Engineer: What surface does this minibinder cover on xkdM, a protein of the phage-like element PBSX from Bacillota?
Target: MGKLKPNKLINGTFGSVWVNNEKWLDVEEFEAKVTIDYEDVNMAEDLATHKKMTGWSGEGTLKVKKVYSRGANLLAKAVKEGVVPDVNLVGKLADPDAFGSERIAINEVTFNEFMLMQFAQKTIGTEELPFNFADYDPIDLISA
Starting binder: SQRTENLLNMIIHHLYEEGDTRDEIIRIGRDFVRRKYSEYSELEIRAIQRLFEYLYNEFIASQ

Predicted structure:
């Protein structure tokens, strides 16, 4: 029986995150959003406005405690050499009953920036790693 | 392809470290492959499913 429960609510909090083959225990926040692009289509004999999907884009942010140099360790050498490495992420939902999938792979990830060096004498810091992605997949699904 | 292998390995590592059993990892992996590569021929889908099982066995052997 693969039907979704009525009244299931989606909780936006992820419980854990993997970057490539490593679980990152220092993650405070993980967000991945798909934006869908549309254009209006006018048809000579149709009074209704039609929408045509023209593309989509994926954006997200990975926020980590600044206990490790996560961005620099992942990216610094490759970027200096003129390459941005292809990265995969897994986000695990904190409340699996609120969503049809417990785990989502975010693929073809490119990080937009990373902190090469940062410190503040009186501040516990975080590092935000904004990224784009070009593919995503639920790892497990409730079957239809 | 190397991209496919990287993705499958990541899923294997994740499921293993989360404590999924061998049977669950294989089931989840085979279902994942069929969904992601649903536009491929049945022969190709089965080949990727066998790749998943091969990669899982290699991972377990390395533990």
């Amino acid at each position: 029986m693969g039907k979704l429960k009525p009244n299931k609510l989606i909780n936006g909090t992820f419980g854990s995150v993997w970057v490539n083959n490593e679980k990152w225990l220092d993650v405070e926040e993980f967000e991945a959003k798909v934006t869908i692009d549309y254009e209006d289509v006018n048809m000579a004999e149709d009074l209704a406005t039609h929408k045509k999907m023209t593309g989509w884009s994926g954006e997200g942010t990975l926020k980590v405690k600044k206990v490790y140099s996560r961005g620099a360790n992942l990216l610094a050498k490759a970027v200096k050499e003129g390459v941005v490495p292809d990265v995969n992420l897994v986000g695990k939902l904190a409340d699996p009953d609120a969503f049809g999938s417990e785990r989502i792979a975010i693929n073809e990830v490119t990080f937009n920036e990373f902190m090469l060096m940062q410190f503040a004498q009186k501040t516990i810091g975080t590092e935000e790693l904004p990224f784009n992605f070009a593919d995503y997949d639920p790892i497990d699904l409730i079957s239809a | 392809s190397q991209r496919t292998e990287n993705l499958l390995n990541m899923i294997i590592h994740h499921l293993y470290e989360e404590g999924d059993t061998r049977d669950e990892i294989i089931r989840i992996g085979r279902d994942f492959v069929r969904r992601k590569y649903s536009e491929y021929s049945e022969l190709e889908i089965r080949a990727i499913q066998r790749l998943f099982e091969y990669l899982y066995n290699e991972f377990i052997a390395s533990q």

Analyst: Two binder helices cover a patch of strands and loops. The first crosses the target's Trp18, Val90 and Arg103; the second lies along its Asp135 to Leu141. Every structure and binding outcome here is computed, not measured.

Engineer: Substitutions are always in the binder, and the partners we name are the target's. What does E5K+H13S+H14F do?

Analyst: Glu5 has no steady partner, His13 touches Asn21, and His14 meets Trp18, Val90 and Arg103. Predicted affinity is far higher, making this the working design. Lys5 stays free, Ser13 meets Trp18, and Phe14 lies against Val90, Gly91, Arg103 and Ile139. A nonpolar ring plausibly suits that largely greasy patch, though no substitution is isolated.

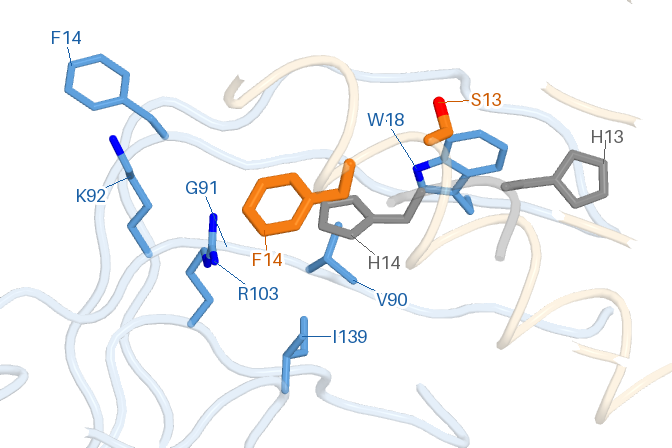
H14F and H13S near target Trp18, Val90 and Arg103, with old side chains gray, new ones orange and target residues blue. Throughout, dashed lines are the polar contacts of just the one model drawn; the discussion ignores those that don't recur across predictions.

Engineer: And R3H+E18D+F32L?

Analyst: Arg3 forms salt bridges with Asp86 and Glu108, Glu18 with Lys92 and Arg103, while Phe32 covers Asp137, Pro138 and Ile139. The variant underperforms in silico. Asp18 keeps both bridges, but His3 and Leu32 only graze the target, which probably explains the loss.

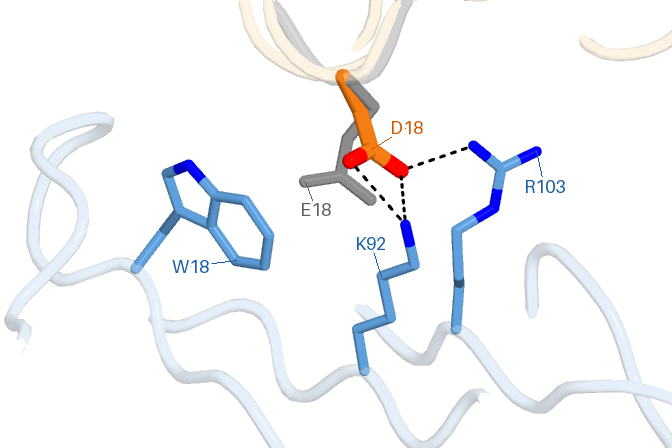
E18D near target Trp18, Lys92 and Arg103, with the old binder overlaid on the new pose.

Engineer: What about N6M+I11M+F14L?

Analyst: Asn6 touches Asn21 and hydrogen-bonds to Asp86, Ile11 contacts Ile139, and Phe14 occupies the Val90 patch. This is predicted to bind far worse, with no reliable placement. Losing a hydrogen bond and an aromatic ring may both matter.

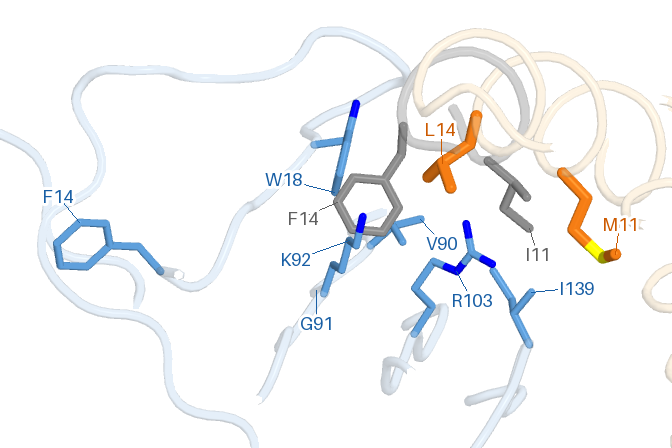
F14L and I11M near target Val90, Arg103 and Ile139.

Engineer: How does I11A+F32V+K36E fare?

Analyst: Ile11 and Phe32 share Ile139, and Lys36 pairs with Asp135 and Asp137. A far weaker binder is expected, its position uncertain. Smaller side chains likely leave gaps, and Glu36 would face like charges.

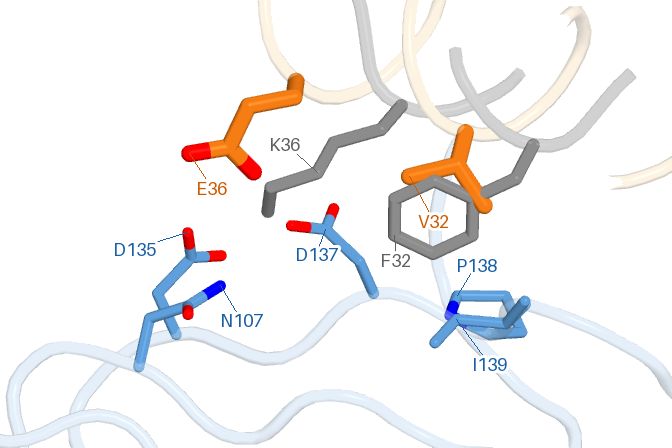
K36E and F32V near target Asp135, Asp137 and Ile139.

Engineer: Suppose we take L7E+I11V+F14Y.

Analyst: Leu7 brushes Asn88, Ala105 and Asn107; Ile11 and Phe14 both reach Ile139. Predicted affinity is far lower. Glu7 finds no steady partner, Val11 scarcely reaches Ile139, and Tyr14 trades Gly91 for Trp18. The binder's Arg3 also loses its salt bridges, suggesting that the first helix sits less well.

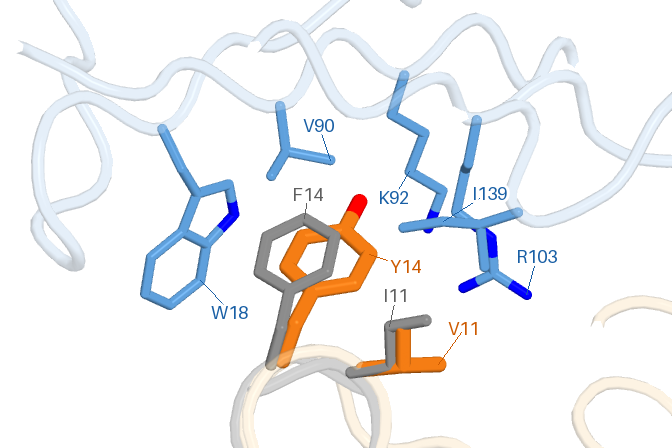
F14Y and I11V near target Trp18, Val90 and Ile139, with the old binder overlaid on the new pose.

Engineer: What happens with L8F+S13H+E18Q?

Analyst: Leu8 has no steady partner, Ser13 touches Trp18, and Glu18 bridges to Lys92 and Arg103. This outperforms in silico and becomes the working design. Phe8 stays off the target, His13 keeps Trp18, and Gln18 only skims its former partners, so those bridges seem dispensable. The binder's Met10 gains Leu89 and its Phe14 loses Ile139, but the contacts don't clearly explain the improvement.

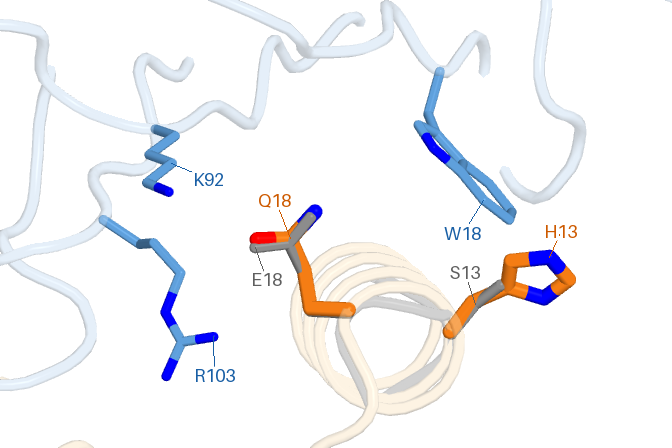
E18Q and S13H near target Trp18, Lys92 and Arg103.

Engineer: Building on that, N6Y+M10W+F14I?

Analyst: Asn6 contacts Asn20 and Asp86; Met10 nestles against Trp18, Asn88, Leu89 and Val90; Phe14 covers Val90, Gly91 and Arg103. Binding is predicted to be far worse, and no dependable pose emerges. Tryptophan may crowd the methionine's site, while isoleucine lacks a flat face.

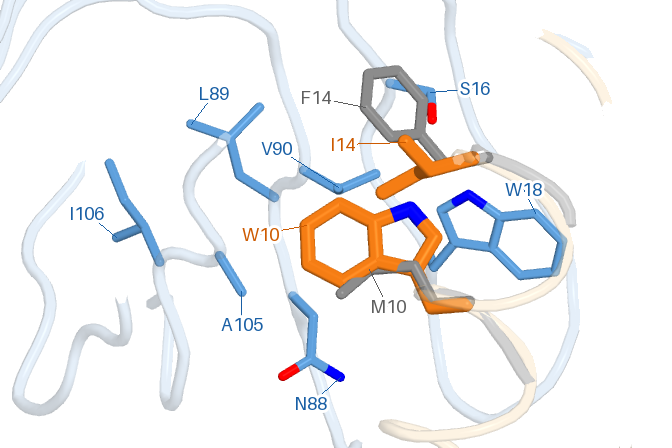
M10W and F14I near target Trp18, Asn88 and Val90, overlaid on the earlier pose.

Engineer: Where does L15K+R35Y+K36R land?

Analyst: Leu15 touches Arg103 and Ile139. Arg35 hydrogen-bonds to the backbone of Pro138 and Ile139 and rests on Leu141, while Lys36 pairs with Asp135 and Asp137. The variant underperforms badly in silico, without a trustworthy pose. Lys15 could repel the target's Arg103, and tyrosine is unlikely to reproduce both backbone bonds.

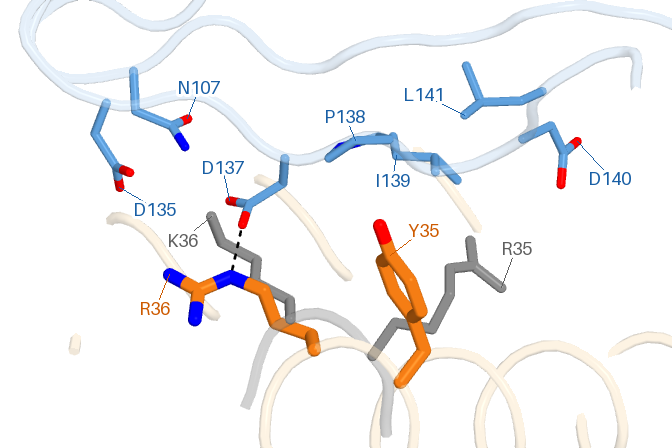
K36R and R35Y near target Asp135, Asp137, Pro138 and Ile139.

Engineer: And N6F+D20N+F32K?

Analyst: Asn6 bonds to Asp86, Asp20 forms a salt bridge with Arg103, and Phe32 covers Pro138 and its neighbours. Predicted affinity is much lower and the placement unclear. Each substitution removes something plausibly useful: a hydrogen-bond donor, a negative charge, a ring.

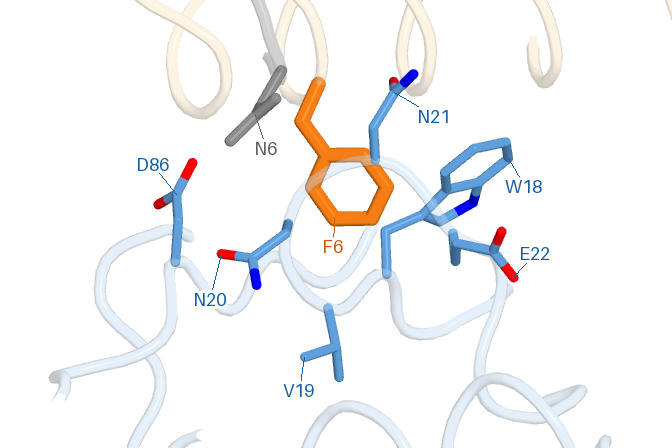
N6F near target Asn20, Asn21 and Asp86, overlaid on the earlier pose.

Engineer: What comes of F14Y+F32E+R35P?

Analyst: Phe14 sits on Val90, Phe32 on Asp137 through Ile139, and Arg35 holds the nearby target backbone. A much weaker binder is expected, with no settled pose. Proline probably disrupts the second helix, and Glu32 would put an acid beside the target's Asp137.

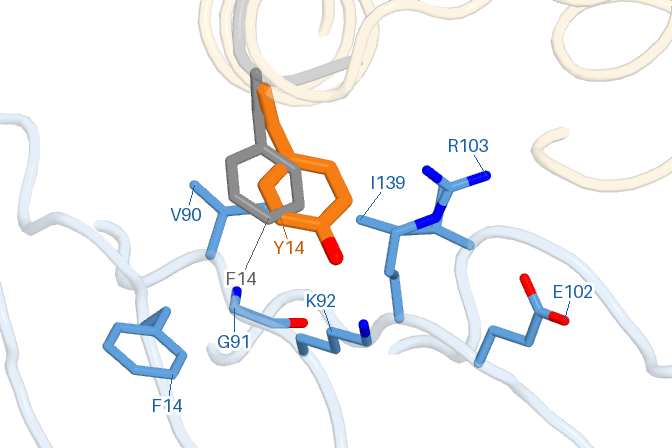
F14Y near target Val90, Gly91 and Arg103, overlaid on the earlier pose.

Engineer: How about H13P+R22K+R35I?

Analyst: His13 leans on Trp18, Arg22 has no steady partner, and Arg35 bonds to Pro138 and Ile139. This is predicted to bind far worse and cannot be placed reliably. Proline may kink the first helix, and isoleucine's side chain donates no hydrogen bonds.

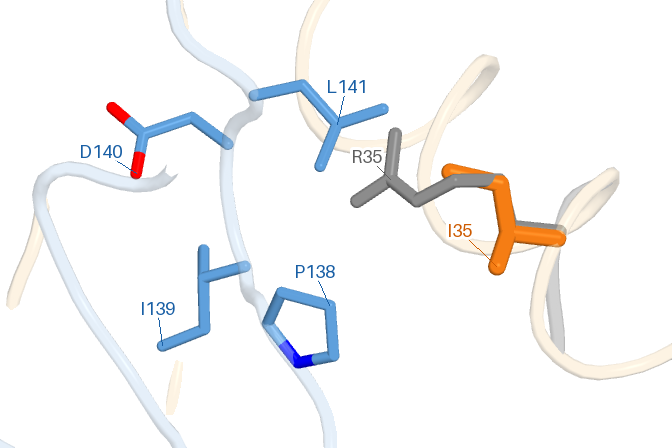
R35I near target Pro138, Ile139 and Leu141, overlaid on the earlier pose.

Engineer: Take D20Q+I28G+K36R.

Analyst: Asp20 pairs with Arg103, Ile28 contacts Ile139 and Asp140, and Lys36 meets Asp135 and Asp137. Predicted affinity is far lower, with the pose in doubt. Glycine removes packing and tends to loosen helices, and glutamine lacks the charge. Arg36 stays positive, so it may contribute less to the loss.

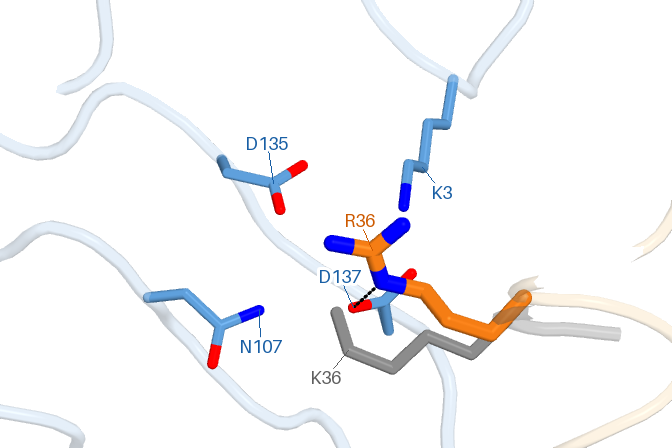
K36R near target Asp135 and Asp137.

Engineer: What about M10L+F14R+D20F?

Analyst: Met10 and Phe14 flank Val90, and Asp20 pairs with Arg103. It underperforms heavily in silico, lacking a credible pose. Adding a positive charge near the target's Arg103 while removing a negative one is a likely cause.

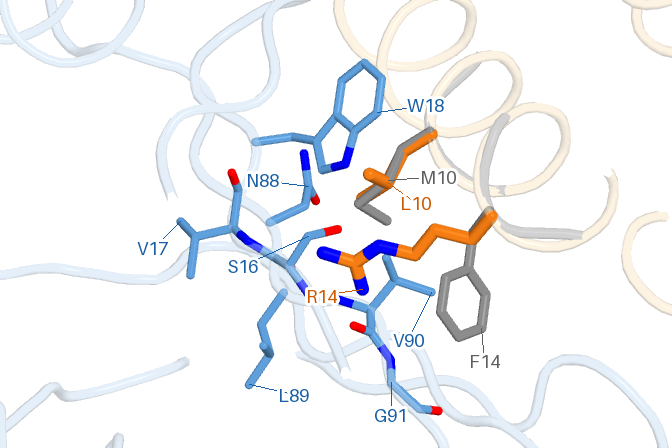
F14R and M10L near target Trp18, Leu89 and Val90, overlaid on the earlier pose.

Engineer: And L7V+F14S+L15Y?

Analyst: Leu7 lightly touches Asn88, Ala105 and Asn107; Phe14 and Leu15 share Arg103. This is expected to be a far weaker binder, its orientation unresolved. Serine probably leaves the Val90 patch uncovered, and tyrosine may be too bulky next door.

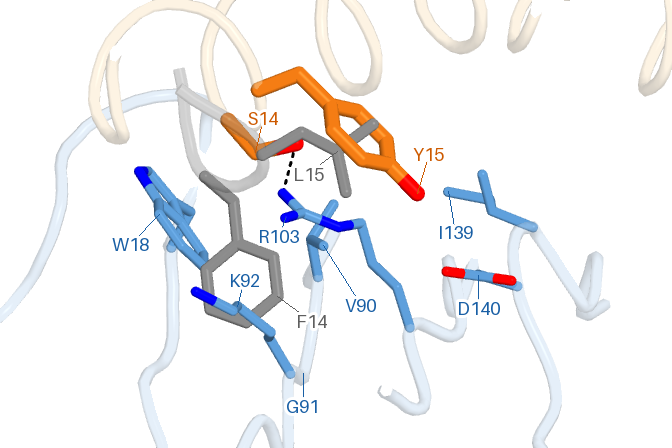
F14S and L15Y near target Val90, Arg103 and Ile139.

Engineer: What does H13Y+E17D+F32L give?

Analyst: His13 touches Trp18, Glu17 forms a salt bridge with Lys23, and Phe32 spans Asp137 through Ile139. Predicted affinity is much lower. Tyr13 meets Trp18 and Asn21, Asp17 trades its bridge for a hydrogen bond to Trp18, and Leu32 keeps only Asp137. The binder's Met10 also loses Trp18. As in the earlier F32L round, leucine seems too small for this stretch.

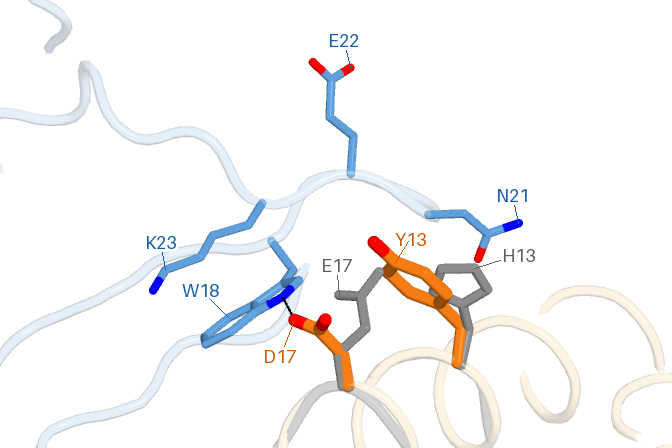
H13Y and E17D near target Trp18, Asn21 and Lys23, with the old binder overlaid on the new pose.

Engineer: How does N9L+D20Y+R35I do?

Analyst: Asn9 hydrogen-bonds to Asn21, Asp20 pairs with Arg103, and Arg35 grips the Pro138 and Ile139 backbone. The variant is predicted to bind far worse, without a convincing pose. Giving up polar anchors at three separate sites may be responsible.

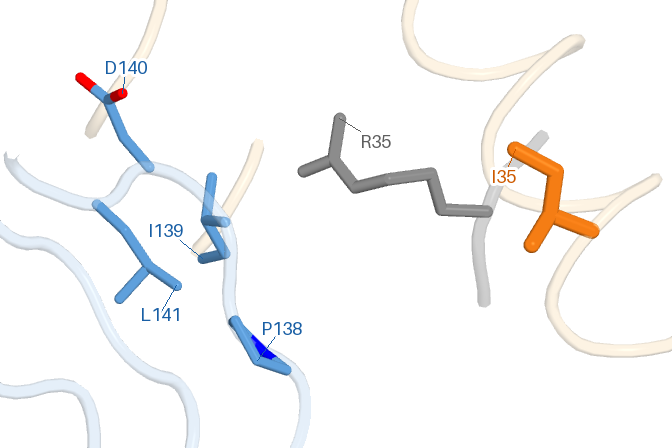
R35I near target Pro138, Ile139 and Leu141.

Engineer: And N9Q+M10I+D20Y?

Analyst: Asn9 bonds to Asn21, Met10 contacts Trp18 and Asn88 through Val90, and Asp20 pairs with Arg103. It underperforms by a wide margin in silico. Gln9 keeps its bond, Ile10 loses Leu89, and Tyr20 touches and hydrogen-bonds to Arg103 without a salt bridge. Methionine's reach and aspartate's charge may matter, though these modest changes don't fully explain the drop.

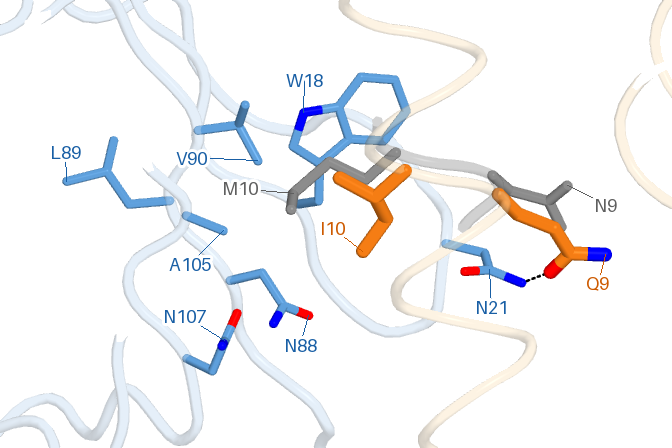
M10I and N9Q near target Asn21, Leu89 and Val90.

Engineer: What about R3Q+N6Y+F14K?

Analyst: Arg3 and Asn6 both hold Asp86, and Phe14 covers Val90, Gly91 and Arg103. A far weaker binder is expected, with no reliable arrangement. The hold on Asp86 probably loosens, and Lys14 would bring positive charge near the target's Arg103.

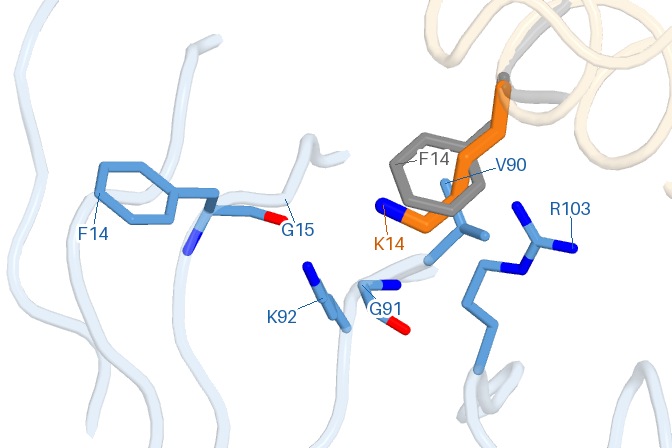
F14K near target Val90, Lys92 and Arg103, overlaid on the earlier pose.

Engineer: Which design is best overall?

Analyst: The working design from round six, which differs from the start by E5K+L8F+H14F+E18Q, with His13 restored. Its modelled interface is confident, and it is predicted to bind far better than the start.
Final binder: SQRTKNLFNMIIHFLYEQGDTRDEIIRIGRDFVRRKYSEYSELEIRAIQRLFEYLYNEFIASQ

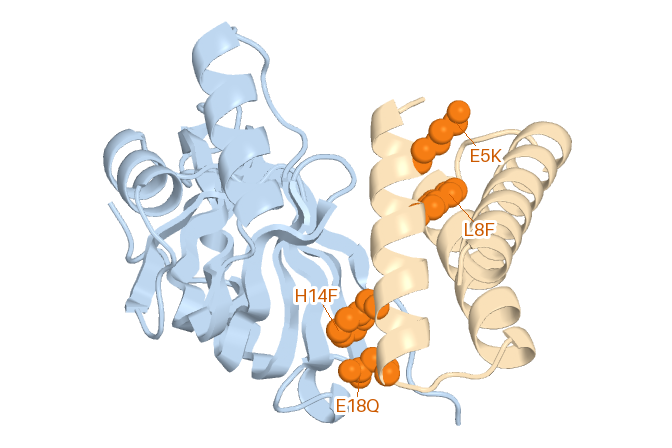
The final complex, target pale blue and binder pale orange, with side chains that differ from the start as orange spheres.

Engineer: So what does this target want?

Analyst: The predictions favor a nonpolar centre: flexible Met10 and aromatic Phe14 around the target's Val90, with Ile11, Leu15, Ile28 and Phe32 around its Ile139. They favor complementary polar groups at the rim: Arg3 and Asn6 for Asp86, Asn9 for Asn21, Glu17 for Lys23, Asp20 for Arg103, Arg35 for the Pro138 and Ile139 backbone, and Lys36 for Asp135 and Asp137. Binder position 18 can be neutral.

They argue against replacing the binder's Phe14, even with tyrosine, and against shrinking its other nonpolar contacts, neutralizing its Asp20, placing like charges together, or putting proline or glycine in its helices. Because substitutions come in groups, each single-position preference remains an inference.